# Mutating a minibinder against a head decoration protein

The target is a head decoration protein from Desulfovibrionaceae.

Target sequence: MPLEHKIYDAPELLGELLLFEINPAYSRESVTLKTPATSLPMGTLIVENADGTFQAWTPTDTDVAGILLRDVPASPSNTDAPALRRGALVSTFMLKWPADTAEEKKKAALAALETIGIIAR

Starting binder sequence: NPPPPAEFDTPEEAFKYSLQAFLKIISEYGGEDRKDLKIILKAMDRQSKKDPALRKIFLKEVNQ

Predicted complex (target, then binder):
Amino acid sequence: MPLEHKIYDAPELLGELLLFEINPAYSRESVTLKTPATSLPMGTLIVENADGTFQAWTPTDTDVAGILLRDVPASPSNTDAPALRRGALVSTFMLKWPADTAEEKKKAALAALETIGIIAR
Amino acid sequence: NPPPPAEFDTPEEAFKYSLQAFLKIISEYGGEDRKDLKIILKAMDRQSKKDPALRKIFLKEVNQ
Repeated sequence: MPLEHKIYDAPELLGELLLFEINPAYSRESVTLKTPATSLPMGTLIVENADGTFQAWTPTDTDVAGILLRDVPASPSNTDAPALRRGALVSTFMLKWPADTAEEKKKAALAALETIGIIAR
Repeated sequence: NPPPPAEFDTPEEAFKYSLQAFLKIISEYGGEDRKDLKIILKAMDRQSKKDPALRKIFLKEVNQ
């Protein structure tokens, strides 16, 4: 079965990431990812760029702007994707981190998420 | 700019509706569940400080 037919069933996997959200119309936004150089799985933390596009969080970032709500393949073009931006509770186990991310950096990122109303438990 | 919520004419209406619904949810929960919900409410407070229209809404709703 081609993978594209199964992407639309991802709401079931999303239900494992999202434990609670105030209102999808408030909590979620479509964001524009700037030419994602690598595939980004659902649960990837994102940051906002100065031009209003988004990219994957890295341990050098001091802020966090949300969490991807679907897998996004690598692309030489900007890619729109649904992202969690506020007002929600997520499973810590479903978050995706860059390889070798130090625990102190993860804790800082989770604290930054709480400031925008996203809690990982 | 984020797209407006599908059910609302303005970002202010989306914020107001979500805050009203959320305050009702908080009143129904206790203990540790309420603690996490209050963190979310605090984030809405911070969001409102950046926009005078949202600030007026936030203060009105939480002080009722």

All structures and binding outcomes here are computed predictions, not measurements.

## Glutamate in place of Gln47

Gln47, on the binder's second helix, hydrogen-bonds to the target's Tyr26. Does glutamate here raise predicted binding? It does, and this design becomes the running best. Glu47 keeps the bond and also packs against the tyrosine, whose hydroxyl may prefer a charged acceptor.

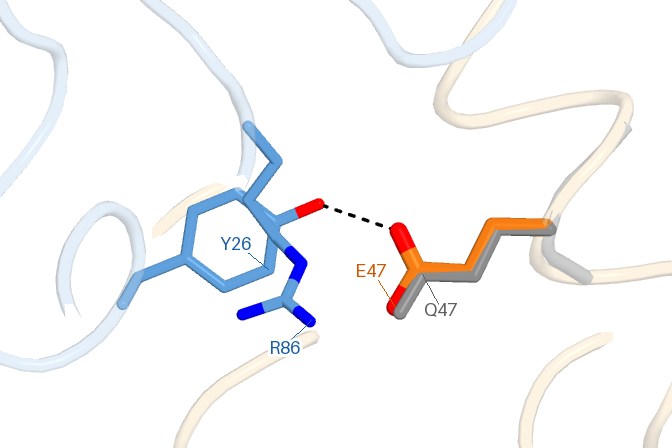
Glutamate (orange) in place of Gln47 (gray, overlaid on the new pose), with target Tyr26 and Arg86 (blue). In every panel, a dashed line is a polar contact in that particular model; the text follows the consensus of the predictions, so the two can differ.

## Isoleucine in place of Ala43

The binder's Ala43, in the second helix, rests against target Ile116. Is isoleucine expected to increase affinity? No; a decrease is expected, so alanine stays. The variant cannot be placed reliably on the target, though a branched side chain may simply be too bulky here.

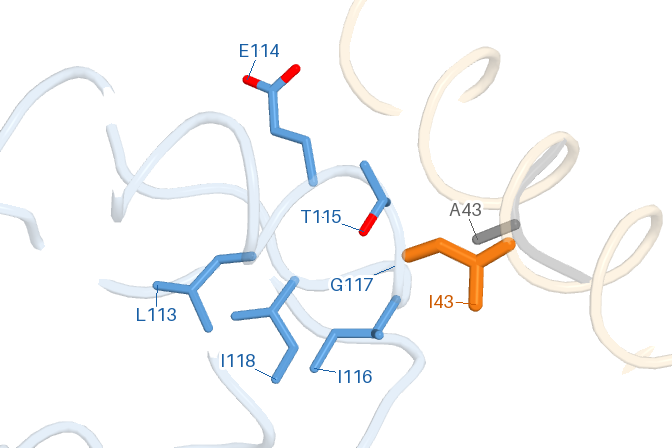
Isoleucine in place of Ala43, overlaid on the earlier pose, with target residues Leu113 through Ile118.

## Tryptophan in place of Asp9

Asp9 lies in a binder loop and has no lasting contact with the target. Is predicted binding diminished with tryptophan here? No; it is greatly enhanced, and the mutation is kept.

Trp9 lies against target Asn23 and Ala25. Elsewhere, binder Ala14 meets target Tyr26, while binder Phe8 leaves Ala25. The gain could come from the new contacts or from removing the aspartate.

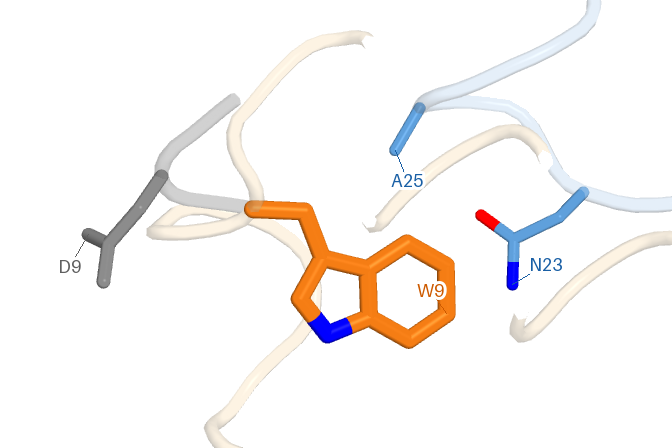
Tryptophan in place of Asp9, the old binder overlaid on the new pose, with target Asn23 and Ala25.

## Leucine in place of Glu47

The binder's Glu47 both hydrogen-bonds to and packs against target Tyr26. Would leucine make a stronger or a weaker candidate? Much weaker, by prediction, so glutamate stays. Leucine still touches Tyr26, but binder Phe15 no longer does. Losing the hydrogen bond is the likely cost.

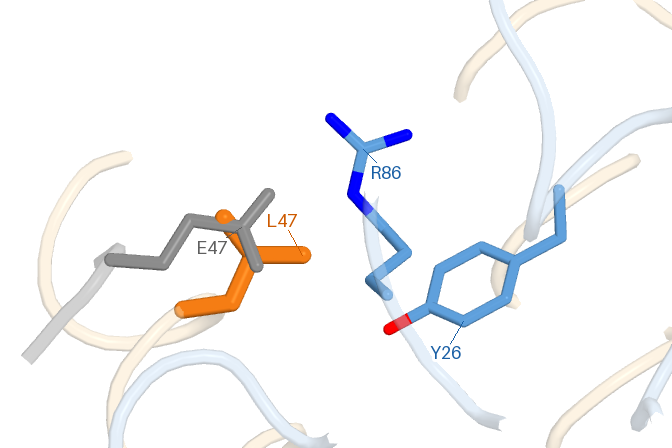
Leucine in place of Glu47, with target Tyr26 and Arg86.

## Glutamate in place of Leu37

Leu37, on the binder's second helix, touches target Phe20. Does glutamate raise modelled binding? It doesn't; binding is roughly flat, and leucine stays.

Glu37 finds no steady partner, and binder Ile40 trades target Phe20 for Gly117. Binder Ala21 and Asp36 reach target Ile22 and Leu89, respectively, which may offset the losses.

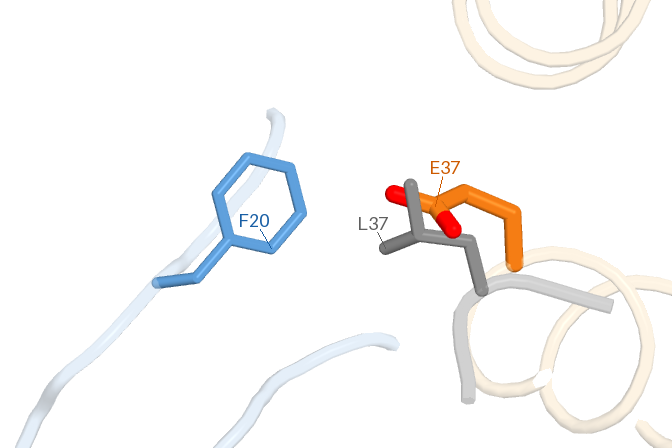
Glutamate in place of Leu37, with target Phe20.

## Asparagine in place of Ala43

The binder's Ala43 offers target Ile116 just a methyl group. Is the larger, polar asparagine expected to increase affinity? No; a decrease is expected, and the running best stands. Asn43 touches both Ile116 and Gly117 of the target. Since isoleucine also loses, size looks like the shared problem.

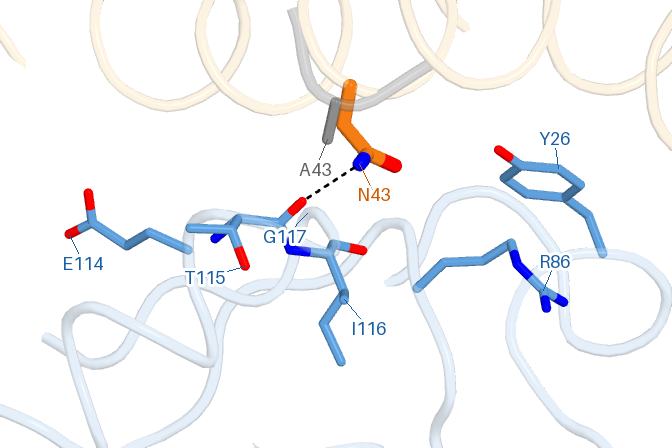
Asparagine in place of Ala43, with target Tyr26, Arg86 and Glu114 through Gly117.

## Valine in place of Phe22 and alanine in place of Asp33

The binder's Phe22, in the first helix, contacts target Phe20 and Ile22, while its Asp33, in the second, has no steady target partner. Is predicted binding diminished with valine and alanine in their places? No; it is enhanced, and both mutations carry forward.

Val22 touches only Ile22, and Ala33 stays off the interface. Binder Asp36 gains target Leu89, while binder Ile40 loses Phe20. A smaller side chain may let the helices settle better, or shedding a charge may help, but neither mutation can be credited alone.

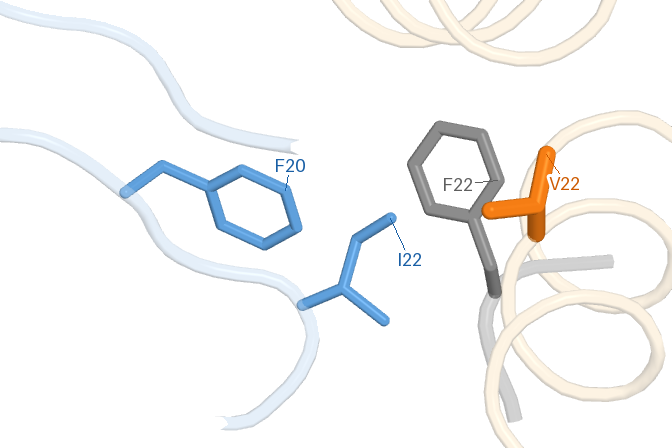
Valine in place of Phe22, with target Phe20 and Ile22.

## Isoleucine in place of Glu47

In the running best, Glu47 forms a salt bridge with target Arg86 besides bonding to and packing against Tyr26. Would isoleucine make a stronger or a weaker candidate? Far weaker, the prediction says, and it is dropped. Ile47 only grazes both residues, and binder Phe15 loses Tyr26. Again, the missing hydrogen bond probably matters.

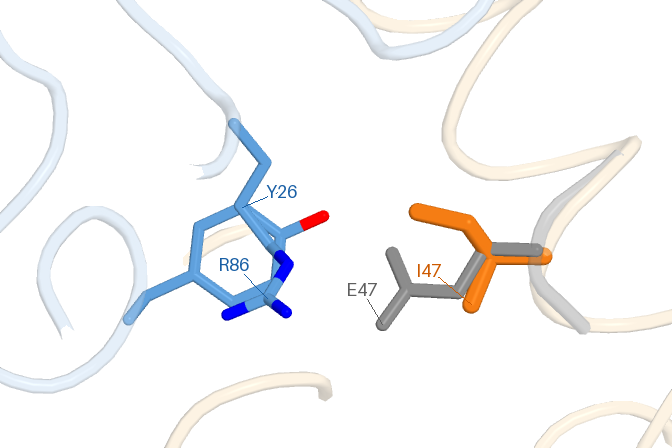
Isoleucine in place of Glu47, with target Tyr26 and Arg86.

## Tyrosine in place of Ile39

Ile39, on the binder's second helix, sits against target Ile119. Does tyrosine raise predicted binding? It doesn't; it lowers it, so isoleucine stays.

Tyr39 touches target Glu114 and Ile119, and binder Arg46 reaches target Thr115. However, binder Asp36 and Ile40 both lose Ile119, suggesting that the ring pries its neighbours away.

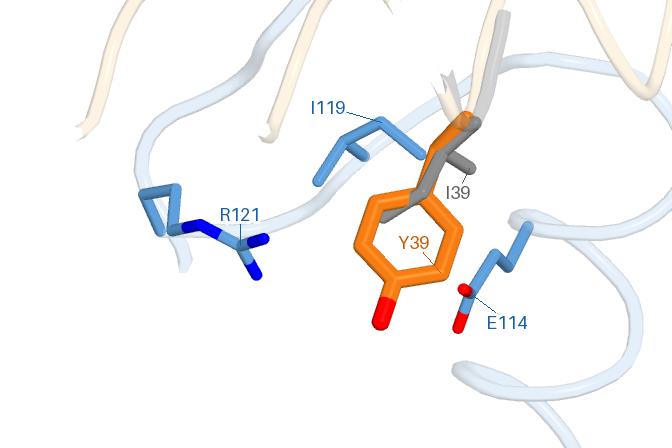
Tyrosine in place of Ile39, with target Glu114, Ile119 and Arg121.

## Glycine in place of Trp9

Trp9, in the binder loop, covers target Asn23 and Ala25. Is glycine expected to increase affinity? No; little change is expected, and tryptophan is retained.

Gly9 holds neither contact, though binder Ala14 picks up Ala25 and binder Ile25 picks up target Phe20. These may compensate, or the earlier gain may owe more to removing aspartate than to adding a ring.

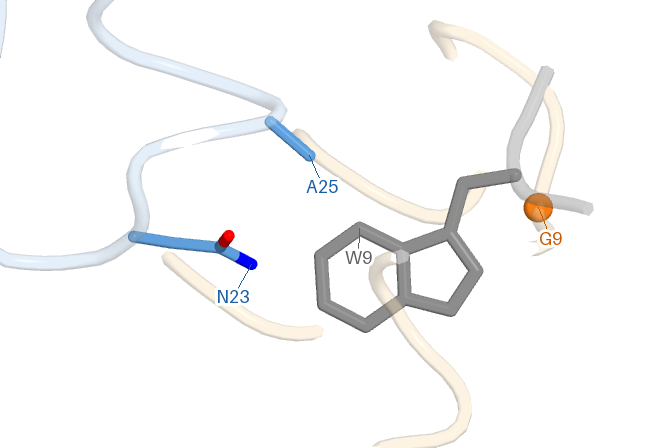
Glycine in place of Trp9, with target Asn23 and Ala25.

## Tryptophan in place of Glu47

The binder's Glu47 has polar links to target Tyr26 and Arg86. Is computed binding diminished with tryptophan here? Yes, sharply, so glutamate remains.

Trp47 packs against both residues but bonds to neither. Binder Ala14 and Ile40 add contacts with target Ala25 and Ile22, respectively, yet extra packing apparently cannot replace a polar bond here.

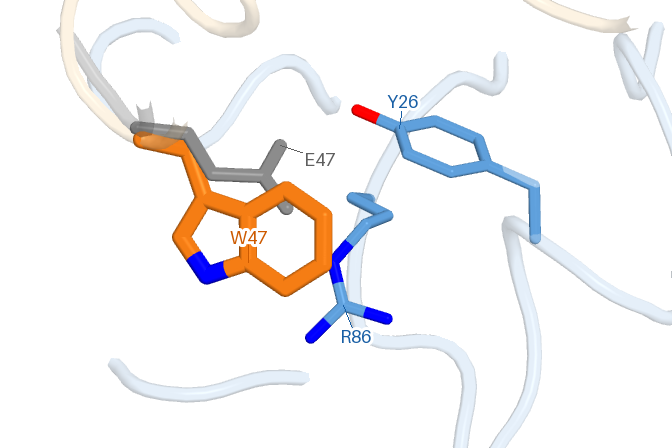
Tryptophan in place of Glu47, with target Tyr26 and Arg86.

## Tryptophan in place of Asp36

Asp36, on the binder's second helix, touches the target's Leu89 and Ile119 and forms a salt bridge with its Arg121. Would tryptophan make a stronger or a weaker candidate? Neither; it is predicted to be about equivalent, and aspartate stays.

Trp36 keeps the packing without the salt bridge, and binder Ile40 gains target Ile22. Added hydrophobic surface may balance the lost charge pair.

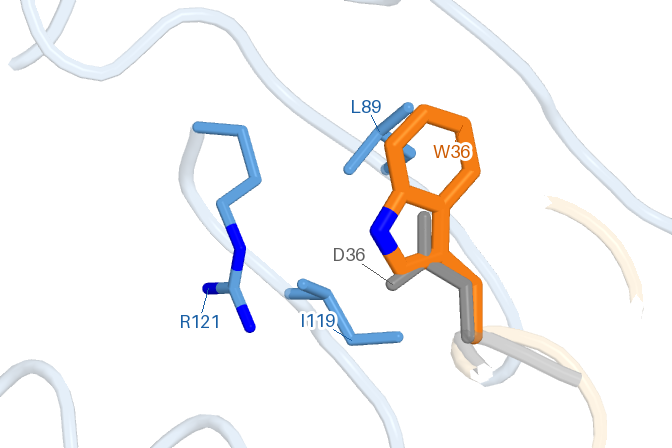
Tryptophan in place of Asp36, with target Leu89, Ile119 and Arg121.

## Alanine in place of Phe15

Phe15, on the binder's first helix, sets its ring against target Tyr26. Does alanine raise predicted binding? It doesn't; it lowers it steeply, and phenylalanine is kept. The modelled complex is too uncertain to show contacts, but removing the ring plausibly leaves a gap beside Tyr26.

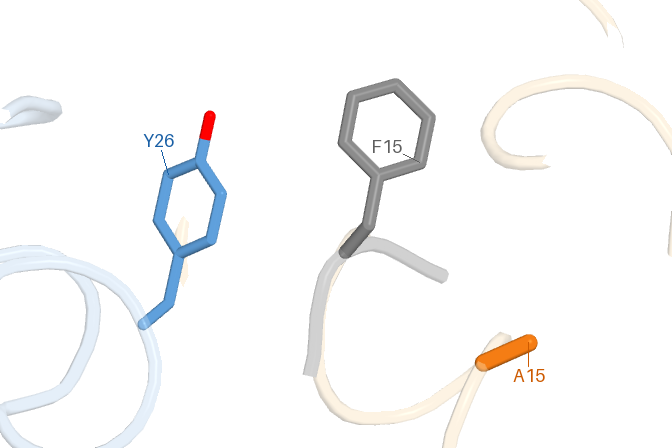
Alanine in place of Phe15, overlaid on the earlier pose, with target Tyr26.

## Glutamine in place of Glu47

The binder's Glu47 hydrogen-bonds to target Tyr26 and pairs its charge with target Arg86. Is a return to neutral glutamine expected to increase affinity? No; about the same affinity is expected, so glutamate stays.

Gln47 loses the salt bridge but keeps the bond and packing with Tyr26, suggesting that the hydrogen bond matters most. The contacts don't explain why glutamate beats glutamine in the starting design but not here.

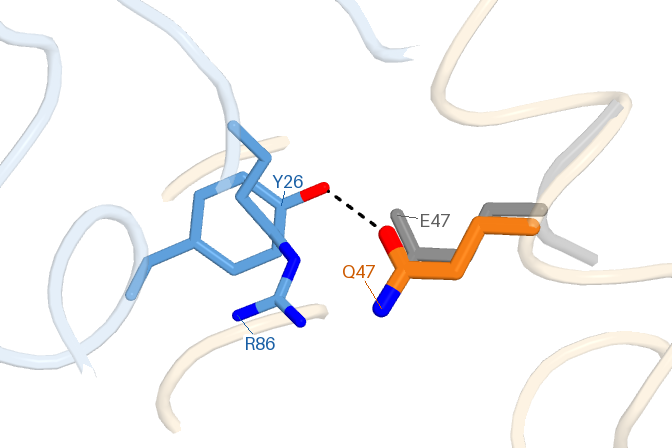
Glutamine in place of Glu47, with target Tyr26 and Arg86.

## Lysine in place of Arg46

Arg46, on the binder's second helix, just brushes target Thr115. Is predicted binding diminished with lysine? No, it is essentially unchanged, and arginine stays. Lys46 keeps the positive charge and the same glancing contact, which probably explains the tie.

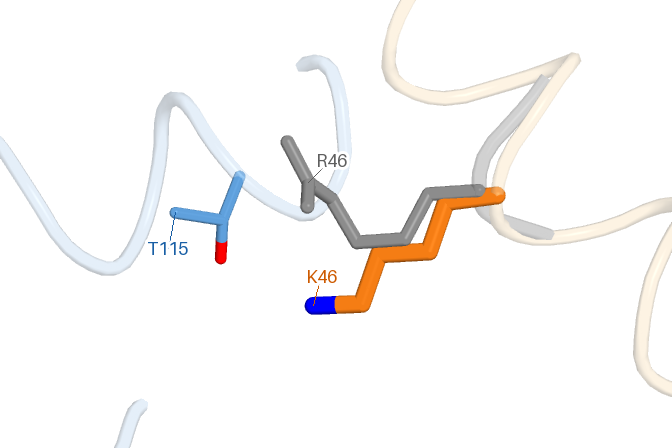
Lysine in place of Arg46, with target Thr115.

## Leucine in place of Ile25

Ile25, on the binder's first helix, scarcely reaches target Phe20. Would leucine make a stronger or a weaker candidate? Stronger, by prediction, and this design becomes the running best.

Leu25 packs against Phe20, and binder Arg46 settles onto target Thr115. Leucine branches one carbon farther from the backbone, which may bring its methyl groups closer to the ring.

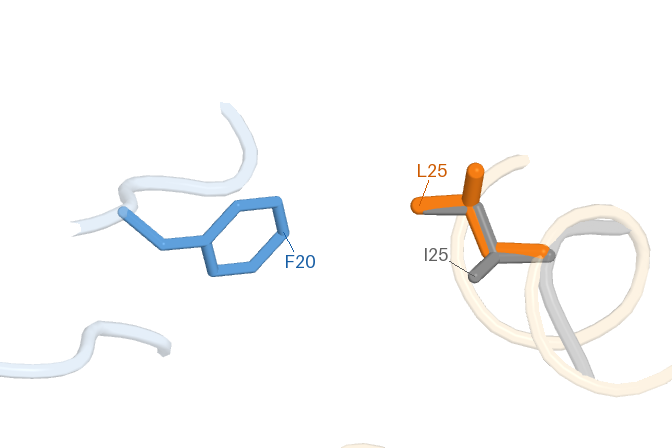
Leucine in place of Ile25, with target Phe20.

## Tryptophan in place of Phe15

The binder's Phe15 leans on target Tyr26. Does the larger tryptophan raise modelled binding? It doesn't; it lowers it, so phenylalanine stays.

Trp15 still meets Tyr26, binder Ala14 gains target Ala25, and binder Ile40 gains target Ile22 and Gly117. These contacts don't account for the decline, though the wider ring may fit less comfortably.

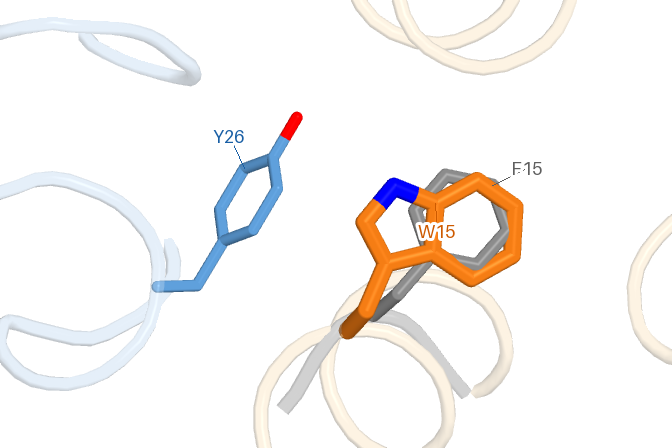
Tryptophan in place of Phe15, with target Tyr26.

## Lysine in place of Arg46, alongside Leu25

With Leu25 in the binder, Arg46 packs against target Thr115 and hydrogen-bonds to its backbone. Is lysine expected to increase affinity in this setting? No; little change is expected, and arginine stays. Lys46 only skims Thr115, so that backbone bond seems to contribute little.

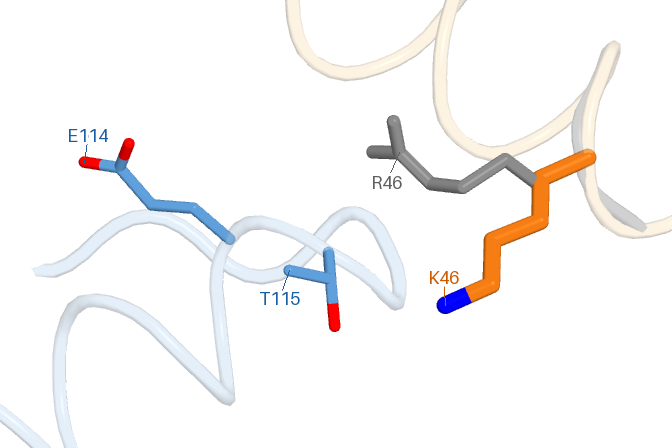
Lysine in place of Arg46, with target Glu114 and Thr115.

## What this target wants from a binder

The best design overall carries Trp9, Val22, Leu25, Ala33 and Glu47. It is predicted to bind far better than the start, with a confidently modelled interface.

Final binder sequence: NPPPPAEFWTPEEAFKYSLQAVLKLISEYGGEARKDLKIILKAMDRESKKDPALRKIFLKEVNQ

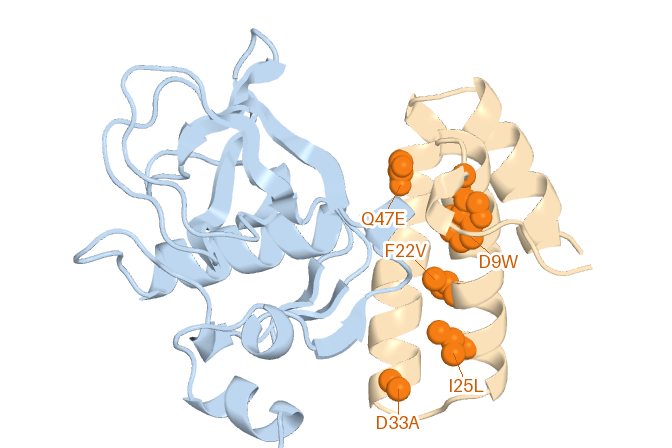
The final complex, with the target pale blue, the binder pale orange and the mutated side chains as orange spheres.

The predictions favor surrounding target Tyr26 with binder Ala14, Phe15, Ser18, Met44 and Glu47. Position 15 does best with phenylalanine, ahead of both alanine and tryptophan. Position 47 needs a hydrogen-bonding partner for the tyrosine, glutamate or glutamine, and hydrophobic replacements there are costly.

They also favor moderately sized aliphatic side chains across the target's Phe20, Ile22 and Ile119, supplied by binder Val22, Leu25, Ile39 and Ile40. Leucine suits position 25 better than isoleucine, and position 43 should stay small against target Ile116. Tyrosine at 39 is best avoided, as, probably, is aspartate at 9. Binder positions 36, 37 and 46 tolerate the replacements tried, and neither salt bridge appears essential to predicted binding.